Researcher: The starting design is a nanobody against a FeoA domain protein from Clostridium.

Target: MECRGFGRRKRGNRGNRFKGMPLNLATRGTRVRIECIMGNENIVIRLKEMGLINGKIISIAKNDVGSLILGLDDSRIILARGMASKILVSEI

Starting nanobody: EVQLVESGGGVVQPGGSLRLSCVASRIIFSRSMMAWYRQTPGNQRDWLATIMPDGTTLYADSVKGRFTVSRDNAKNTVYLQMNSLRPEDTALYYCRDGDTNYWGQGTLVTVSS

Backbone model:
Amino acid sequence: MECRGFGRRKRGNRGNRFKGMPLNLATRGTRVRIECIMGNENIVIRLKEMGLINGKIISIAKNDVGSLILGLDDSRIILARGMASKILVSEI
Amino acid sequence: EVQLVESGGGVVQPGGSLRLSCVASRIIFSRSMMAWYRQTPGNQRDWLATIMPDGTTLYADSVKGRFTVSRDNAKNTVYLQMNSLRPEDTALYYCRDGDTNYWGQGTLVTVSS
Repeated sequence: MECRGFGRRKRGNRGNRFKGMPLNLATRGTRVRIECIMGNENIVIRLKEMGLINGKIISIAKNDVGSLILGLDDSRIILARGMASKILVSEI
Repeated sequence: EVQLVESGGGVVQPGGSLRLSCVASRIIFSRSMMAWYRQTPGNQRDWLATIMPDGTTLYADSVKGRFTVSRDNAKNTVYLQMNSLRPEDTALYYCRDGDTNYWGQGTLVTVSS
């Protein structure tokens, strides 16, 4: 689900519709919940195909240098930092 | 290597304001995601705010409406304007480059009556 629709960008400093911090800032060894995905329809669809959807709980296996390694259900996935920055999460 | 230097910390009374600065030594600062964190003794660093290259800003609930992040790409600087400060805002404040995961050394903010 897209956090930002057309015409809702730039509510000043009061981004009330957006919750969470970018996933690429999440701490290694923690678990996070996906709150929303920023980006156009193509980005949202691509991330959803990888299982990265609102409400999903994921773990941060690696976030030191380069791509992130995430734990998702029974598997691990690799996500480029640029794509991770479009996913807003909250730490559990 | 990226170097991040925070400044602007100090002692302020509750209800007061401070503006923090973070100067980055980078070639392409305008493409960097910058974030602010704070840390109290014995605790993890808490994310506070992020500013994206396109100017999009994101805030933790605890500071939303009181803190404002901004950037000046000509000066390779990110700012944190802190208003309506409370004693619980007392902490060491860090800036962070989210693209390369470098951190600054921090600037101390003390809010005391």

How does it sit?

Modeller: All the structures and outcomes here are computed, with no experimental check. Numbering runs sequentially along each chain, not by an antibody scheme. The nanobody's Met33, Trp47, Thr50 and Leu58 cover a largely hydrophobic patch around the target's Pro22, and its framework Tyr37 hydrogen-bonds to the backbone of target Leu25. CDR3 makes polar contacts around the target's Asn24, Asp64 and Arg81.

Researcher: Take methionine 33 to alanine, methionine 52 to leucine, leucine 58 to tyrosine and asparagine 101 to glutamine.

Modeller: Met33 lies against the target's Pro22, Asn24, Leu25 and Ser85, Met52 grazes Ser85, and Leu58 meets Phe18, Pro22 and Leu88. Asn101 hydrogen-bonds to target Arg81 and the backbone of Asn63 and Asp64. The variant is a far poorer predicted binder, with no reliable pose to show which substitution matters.

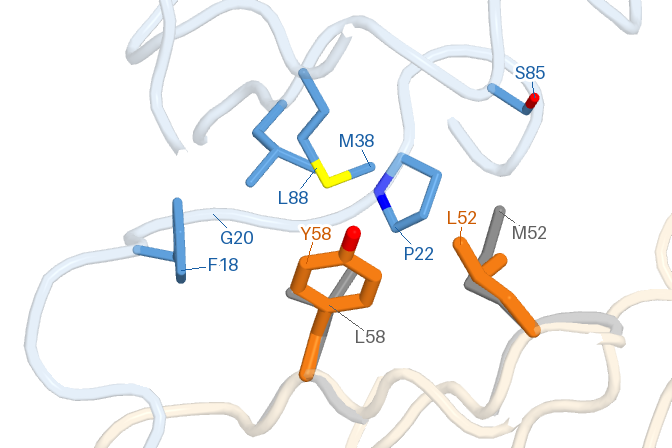
Leucine 58 to tyrosine and methionine 52 to leucine, overlaid on the parent's pose near target Pro22, Ser85 and Leu88, with old side chains gray, new ones orange and target residues blue. The close-ups each come from a single predicted structure, whose polar contacts are dashed; the text follows the consensus of the predictions, so the two can differ.

Researcher: What about threonine 56 to asparagine with glycine 98 to threonine?

Modeller: Thr56 has no lasting contact, while the Gly98 backbone hydrogen-bonds to the target's Asn24 and Arg81. This is a much poorer predicted binder, and its placement is uncertain. A branched side chain may crowd that close backbone approach.

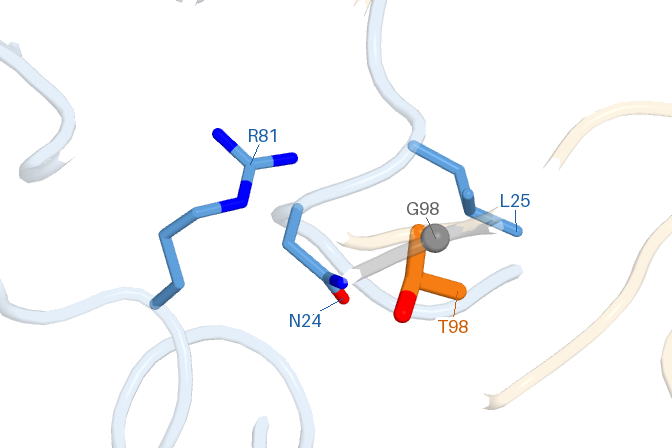
Glycine 98 to threonine, beside target Asn24, Leu25 and Arg81.

Researcher: And threonine 56 to phenylalanine, leucine 58 to methionine, tyrosine 59 to methionine and glycine 98 to alanine?

Modeller: Thr56 and Tyr59 make no regular contact, Leu58 covers the hydrophobic patch, and Gly98 supplies those backbone bonds. The result is a far poorer predicted binder without a dependable pose. Even a methyl at 98 may be too much, though the other substitutions could contribute.

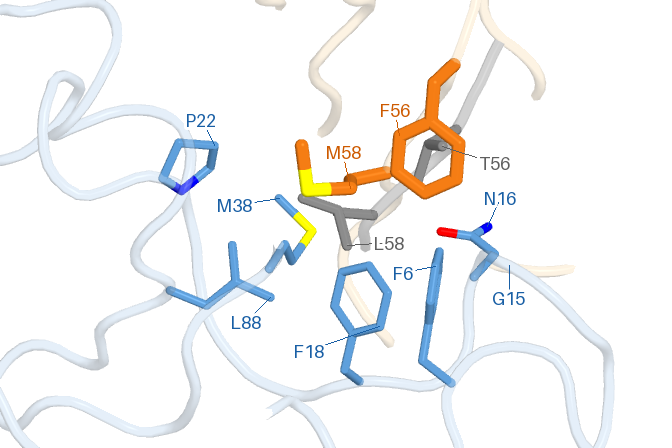
Leucine 58 to methionine and threonine 56 to phenylalanine, near target Phe18, Pro22 and Leu88.

Researcher: Tyrosine 59 to aspartate with arginine 96 to alanine?

Modeller: Tyr59 is off the interface. Arg96 rests on target Leu25 and bonds to its backbone, although it sits near the like-charged Arg81. The pair gives a much poorer predicted binder that finds no clear position. Arginine's contacts may be worth more than the repulsion costs.

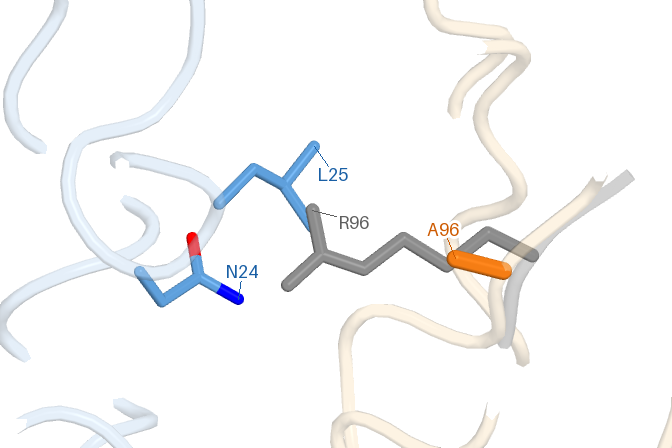
Arginine 96 to alanine, beside target Asn24 and Leu25.

Researcher: Threonine 57 to histidine with glycine 98 to tryptophan?

Modeller: Thr57 holds nothing steadily, whereas Gly98 lies against the target's Asn24 and Arg81. This variant is a far poorer predicted binder, with no trustworthy pose. An indole ring probably cannot fit where the main chain comes so close.

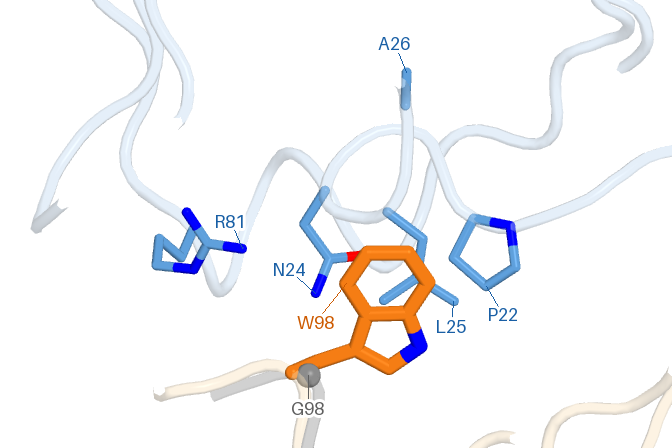
Glycine 98 to tryptophan, overlaid on the parent's pose near target Asn24, Leu25 and Arg81.

Researcher: Suppose we take only methionine 33 to alanine and asparagine 101 to glutamine.

Modeller: Met33 covers target Pro22 and Leu25, and Asn101 links the Asn63 loop with Arg81. These substitutions alone make a much poorer predicted binder with no settled pose. Alanine may leave a cavity, or the longer glutamine may misplace its amide.

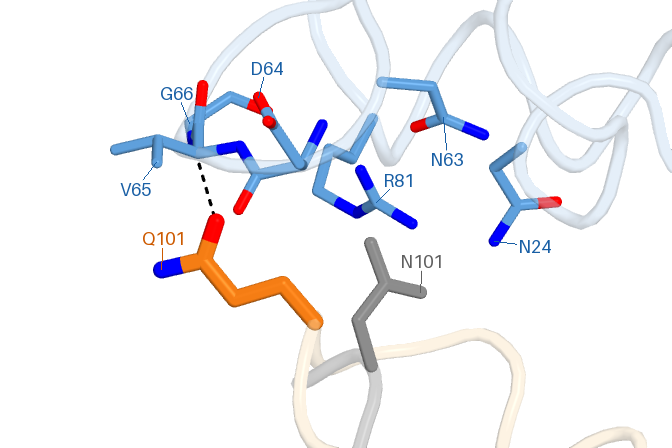
Asparagine 101 to glutamine, near target Asn63, Asp64 and Arg81.

Researcher: Leucine 58 to phenylalanine with asparagine 101 to serine?

Modeller: Leu58 touches the target's Phe18, Pro22 and Leu88, and Asn101 has its bonds at Asn63, Asp64 and Arg81. It is a far poorer predicted binder and cannot be placed reliably. Serine may fall short of those partners, or the rigid ring may fit badly.

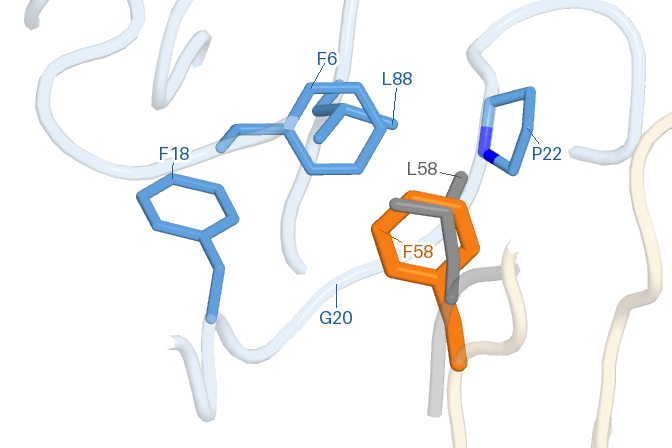
Leucine 58 to phenylalanine, near target Phe18, Pro22 and Leu88.

Researcher: And leucine 58 to phenylalanine with asparagine 101 to arginine?

Modeller: The same contacts are at stake. Again we have a far poorer predicted binder of uncertain pose. Arginine would bring positive charge near target Arg81, but the shared phenylalanine could explain both results.

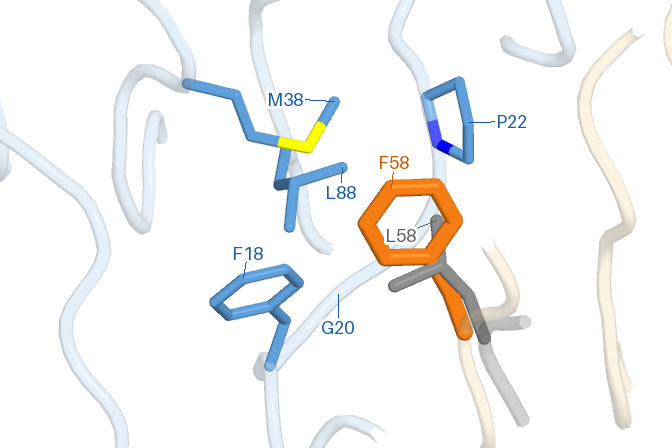
Leucine 58 to phenylalanine, near target Phe18, Pro22, Met38 and Leu88.

Researcher: How about arginine 31 to lysine, threonine 56 to serine, aspartate 99 to asparagine and asparagine 101 to aspartate?

Modeller: Arg31 and Thr56 lack steady partners, Asp99 brushes target Arg81, and Asn101 bonds to it and the Asn63 loop. The combination is a much poorer predicted binder, with no convincing pose. Aspartate at 101 cannot donate hydrogen bonds and may repel target Asp64.

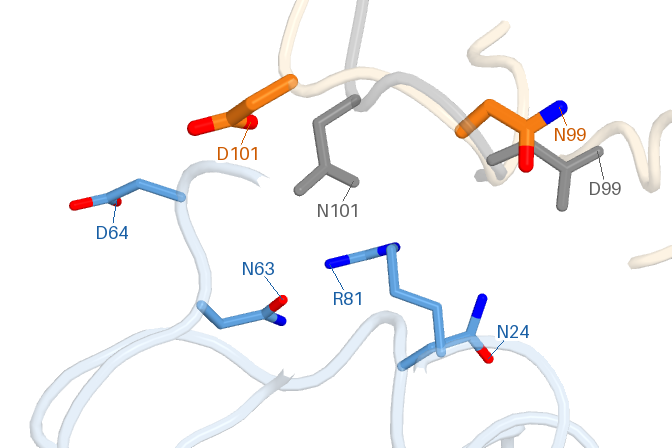
Asparagine 101 to aspartate and aspartate 99 to asparagine, overlaid on the parent's pose near target Asn63, Asp64 and Arg81.

Researcher: Leucine 58 to isoleucine with asparagine 101 to glycine?

Modeller: Leu58 spans the target's Phe18, Pro22 and Leu88, and Asn101 ties the Asn63 loop to Arg81. This is a better predicted binder and becomes the parent. Ile58 keeps only Pro22, and Gly101 just skims Asp64, Val65 and Arg81.

Elsewhere, the nanobody's Ala35 gains target Leu25, and its Gln44 meets Thr27 and bonds to the Arg28 backbone. Its Trp47 leaves target Gly20, while Arg96 trades Leu25 for hydrogen bonds to Asn63 and Asp64. Glycine may make room for this rearrangement, though neither substitution is tested alone.

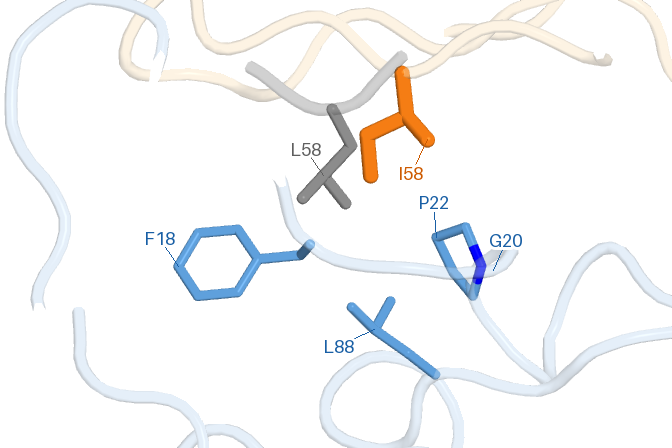
Leucine 58 to isoleucine, near target Phe18, Pro22 and Leu88.

Researcher: From that parent, threonine 50 to asparagine with glycine 98 to isoleucine?

Modeller: Thr50 now rests on target Leu25, and Gly98 still bonds to Asn24 and Arg81. The variant is a far poorer predicted binder, lacking a reliable pose. Both a polar amide against leucine and bulk at 98 are plausible causes.

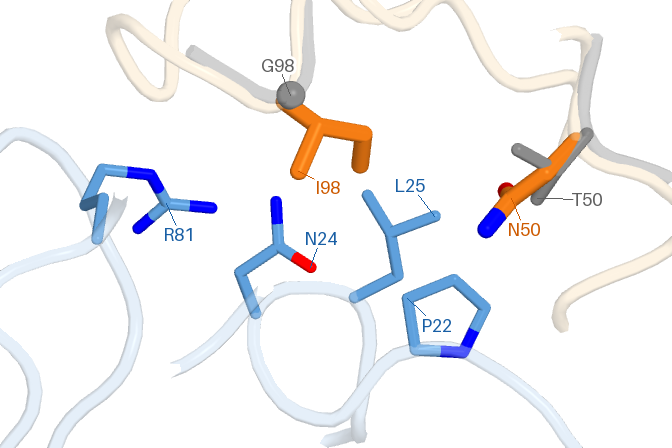
Glycine 98 to isoleucine and threonine 50 to asparagine, overlaid on the parent's pose near target Asn24, Leu25 and Arg81.

Researcher: Threonine 100 to asparagine with tyrosine 102 to glycine?

Modeller: Thr100 shares a main-chain hydrogen bond with target Gly66, and Tyr102 leans on Val65. This makes a much poorer predicted binder. Asn100 loses the bond and only grazes that loop and Arg81, while Gly102 has no steady contact. CDR3 seems to lose its hold there.

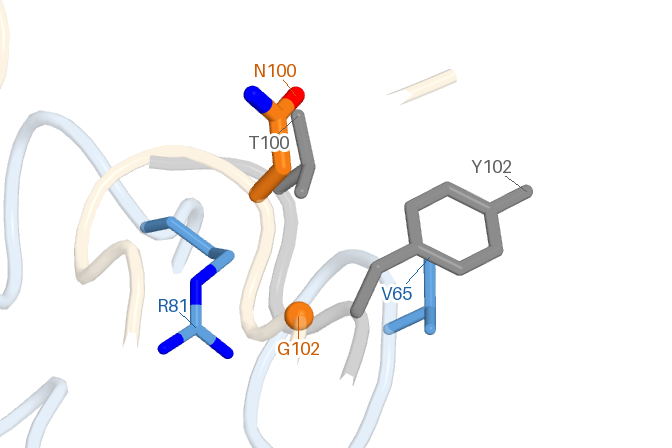
Threonine 100 to asparagine and tyrosine 102 to glycine, near target Val65 and Arg81.

Researcher: Or threonine 100 to isoleucine with tyrosine 102 to glutamate?

Modeller: Those are the same contacts with target Gly66 and Val65. It too is a far poorer predicted binder. Glu102 still reaches Val65, but Ile100 loses the backbone bond, and the nanobody's Trp47 comes off target Leu25. Threonine may help shape the loop for that bond.

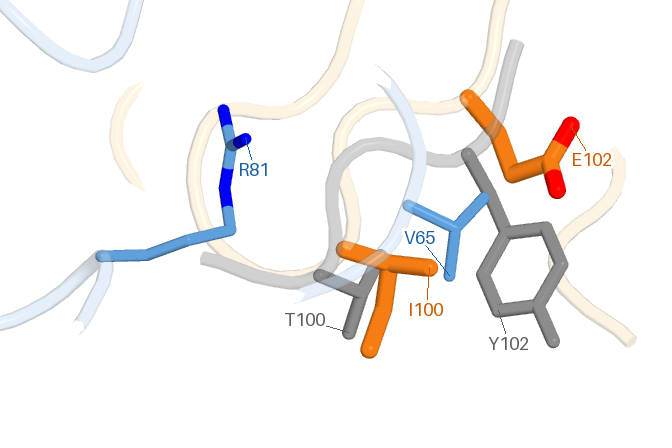
Threonine 100 to isoleucine and tyrosine 102 to glutamate, near target Val65 and Arg81.

Researcher: Consider methionine 33 to tyrosine, methionine 52 to aspartate, arginine 96 to serine and glycine 98 to glutamine.

Modeller: Met33 covers the target's Pro22, Leu25 and Ser85, and Met52 brushes Met38. Arg96 bonds to Asn63 and Asp64, and Gly98 to Asn24 and Arg81. The outcome is a far poorer predicted binder with no clear pose. With so much disturbed, the cause cannot be singled out.

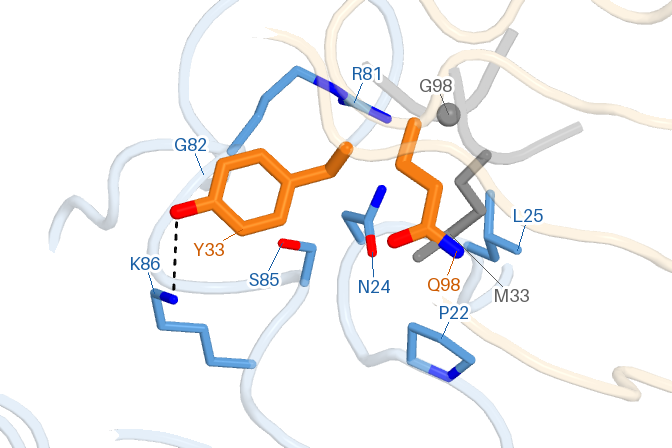
Glycine 98 to glutamine and methionine 33 to tyrosine, near target Asn24, Leu25, Arg81 and Ser85.

Researcher: Aspartate 54 to glutamate with tyrosine 102 to serine?

Modeller: Asp54 has no regular partner, and Tyr102 lies on target Val65. This is a poorer predicted binder. Glu54 also finds no steady partner, and Ser102 hardly reaches Val65, so lost packing is the likelier reason.

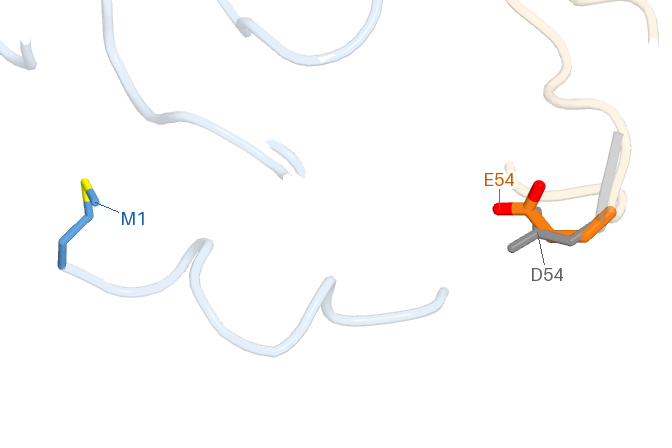
Aspartate 54 to glutamate, with target Met1.

Researcher: What of methionine 33 to glutamine, threonine 56 to serine, isoleucine 58 to methionine and aspartate 99 to asparagine?

Modeller: Met33 sits on the target's Pro22, Leu25 and Ser85, and Ile58 on Pro22. Thr56 is free, and Asp99 skims Arg81. The variant is a better predicted binder and takes over as parent. Gln33 keeps Leu25 and hydrogen-bonds to Asn24, while Met58 reaches both Pro22 and Leu88. Ser56 and Asn99 add no contacts. The new bond and longer reach probably help, though they arrive together.

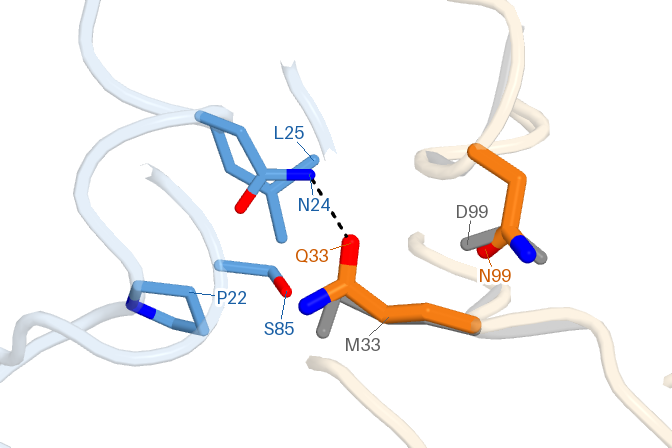
Methionine 33 to glutamine and aspartate 99 to asparagine, near target Pro22, Asn24, Leu25 and Ser85.

Researcher: Then methionine 52 to tyrosine with methionine 58 to tyrosine?

Modeller: Met52 now has no steady contact, and Met58 touches the target's Pro22 and Leu88. Together they give a better predicted binder, which is carried forward. Tyr52 lies against Pro22, Met38 and Ser85 and hydrogen-bonds to the Ser85 backbone, while Tyr58 keeps Leu88. The nanobody's Trp47 gains target Pro22, though its Arg45 loses a backbone bond to Thr27. Tyrosine plausibly suits 52 by offering a ring for the hydrophobic patch and a hydroxyl for exposed backbone.

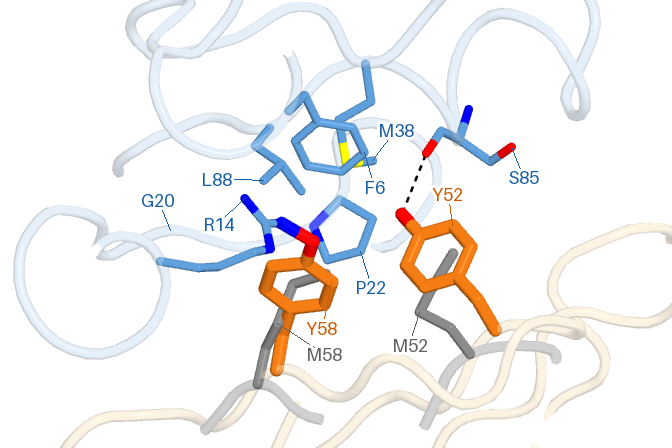
Methionine 58 to tyrosine and methionine 52 to tyrosine, near target Pro22, Met38, Ser85 and Leu88.

Researcher: Glycine 98 to aspartate with tyrosine 102 to leucine?

Modeller: Gly98 retains its bonds to the target's Asn24 and Arg81, and Tyr102 covers Val65. This is a much poorer predicted binder, with no dependable pose. Aspartate could in principle pair with Arg81, but there may be no room for it.

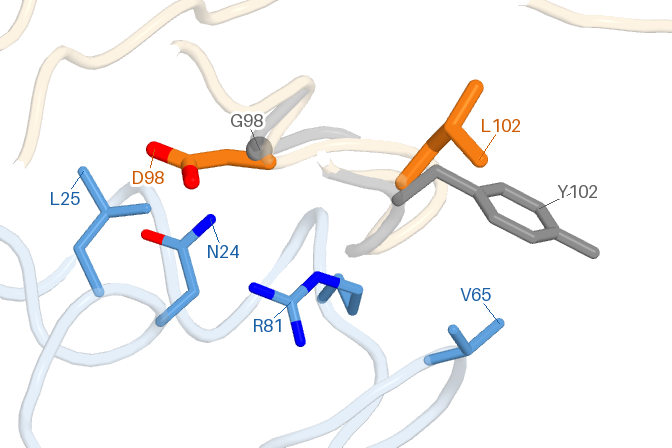
Glycine 98 to aspartate and tyrosine 102 to leucine, overlaid on the parent's pose near target Asn24, Val65 and Arg81.

Researcher: Glutamine 33 to methionine with glycine 101 to asparagine?

Modeller: Gln33 bonds to target Asn24 and touches Leu25, while Gly101 skims Asp64, Val65 and Arg81. Restoring these starting residues yields a far poorer predicted binder that cannot be placed reliably. Context evidently matters: Asn101 may now compete with Arg96 for the Asn63 loop, and methionine cannot replace glutamine's hydrogen bond.

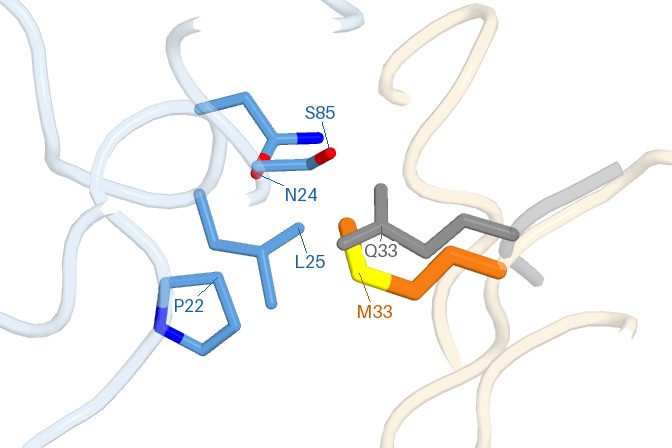
Glutamine 33 to methionine, near target Pro22, Asn24, Leu25 and Ser85.

Researcher: Which design is best overall?

Modeller: The one carrying Gln33, Tyr52, Ser56, Tyr58, Asn99 and Gly101. It is a far better predicted binder than the start, with a confidently modelled interface.

Its sequence: EVQLVESGGGVVQPGGSLRLSCVASRIIFSRSQMAWYRQTPGNQRDWLATIYPDGSTYYADSVKGRFTVSRDNAKNTVYLQMNSLRPEDTALYYCRDGNTGYWGQGTLVTVSS

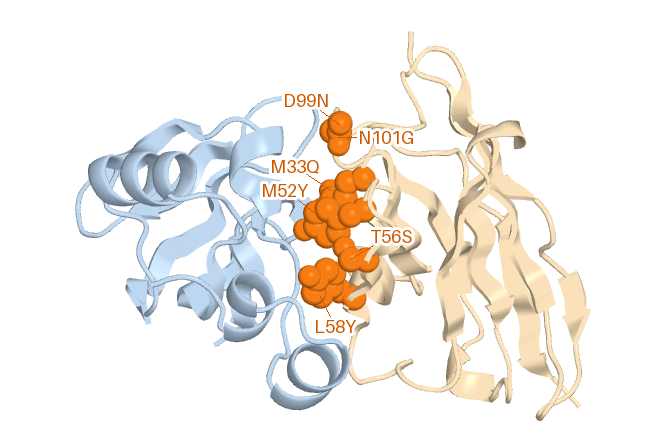
The whole final complex, with the target pale blue, the nanobody pale orange and side chains that differ from the start as orange spheres.

Researcher: So what does this target want from a binder?

Modeller: The predictions favor broad cover of the target's Pro22 and Leu25, extending to Met38 and Leu88, here from the nanobody's Ala35, Tyr37, Trp47, Thr50, Tyr52 and Tyr58. They favor polar groups alongside that packing: Gln33 for target Asn24, Tyr52 for the Ser85 backbone and Gln44 for the Arg28 backbone.

In CDR3, they favor Arg96 bonding to target Asn63 and Asp64, Thr100 pairing with Gly66, a large side chain at 102 over Val65, and glycine at 98 and 101. They argue against shortening 33, 96 or 102, replacing Thr100 and, most consistently, adding any side chain at 98. Since every variant combines substitutions, each of these preferences is an inference.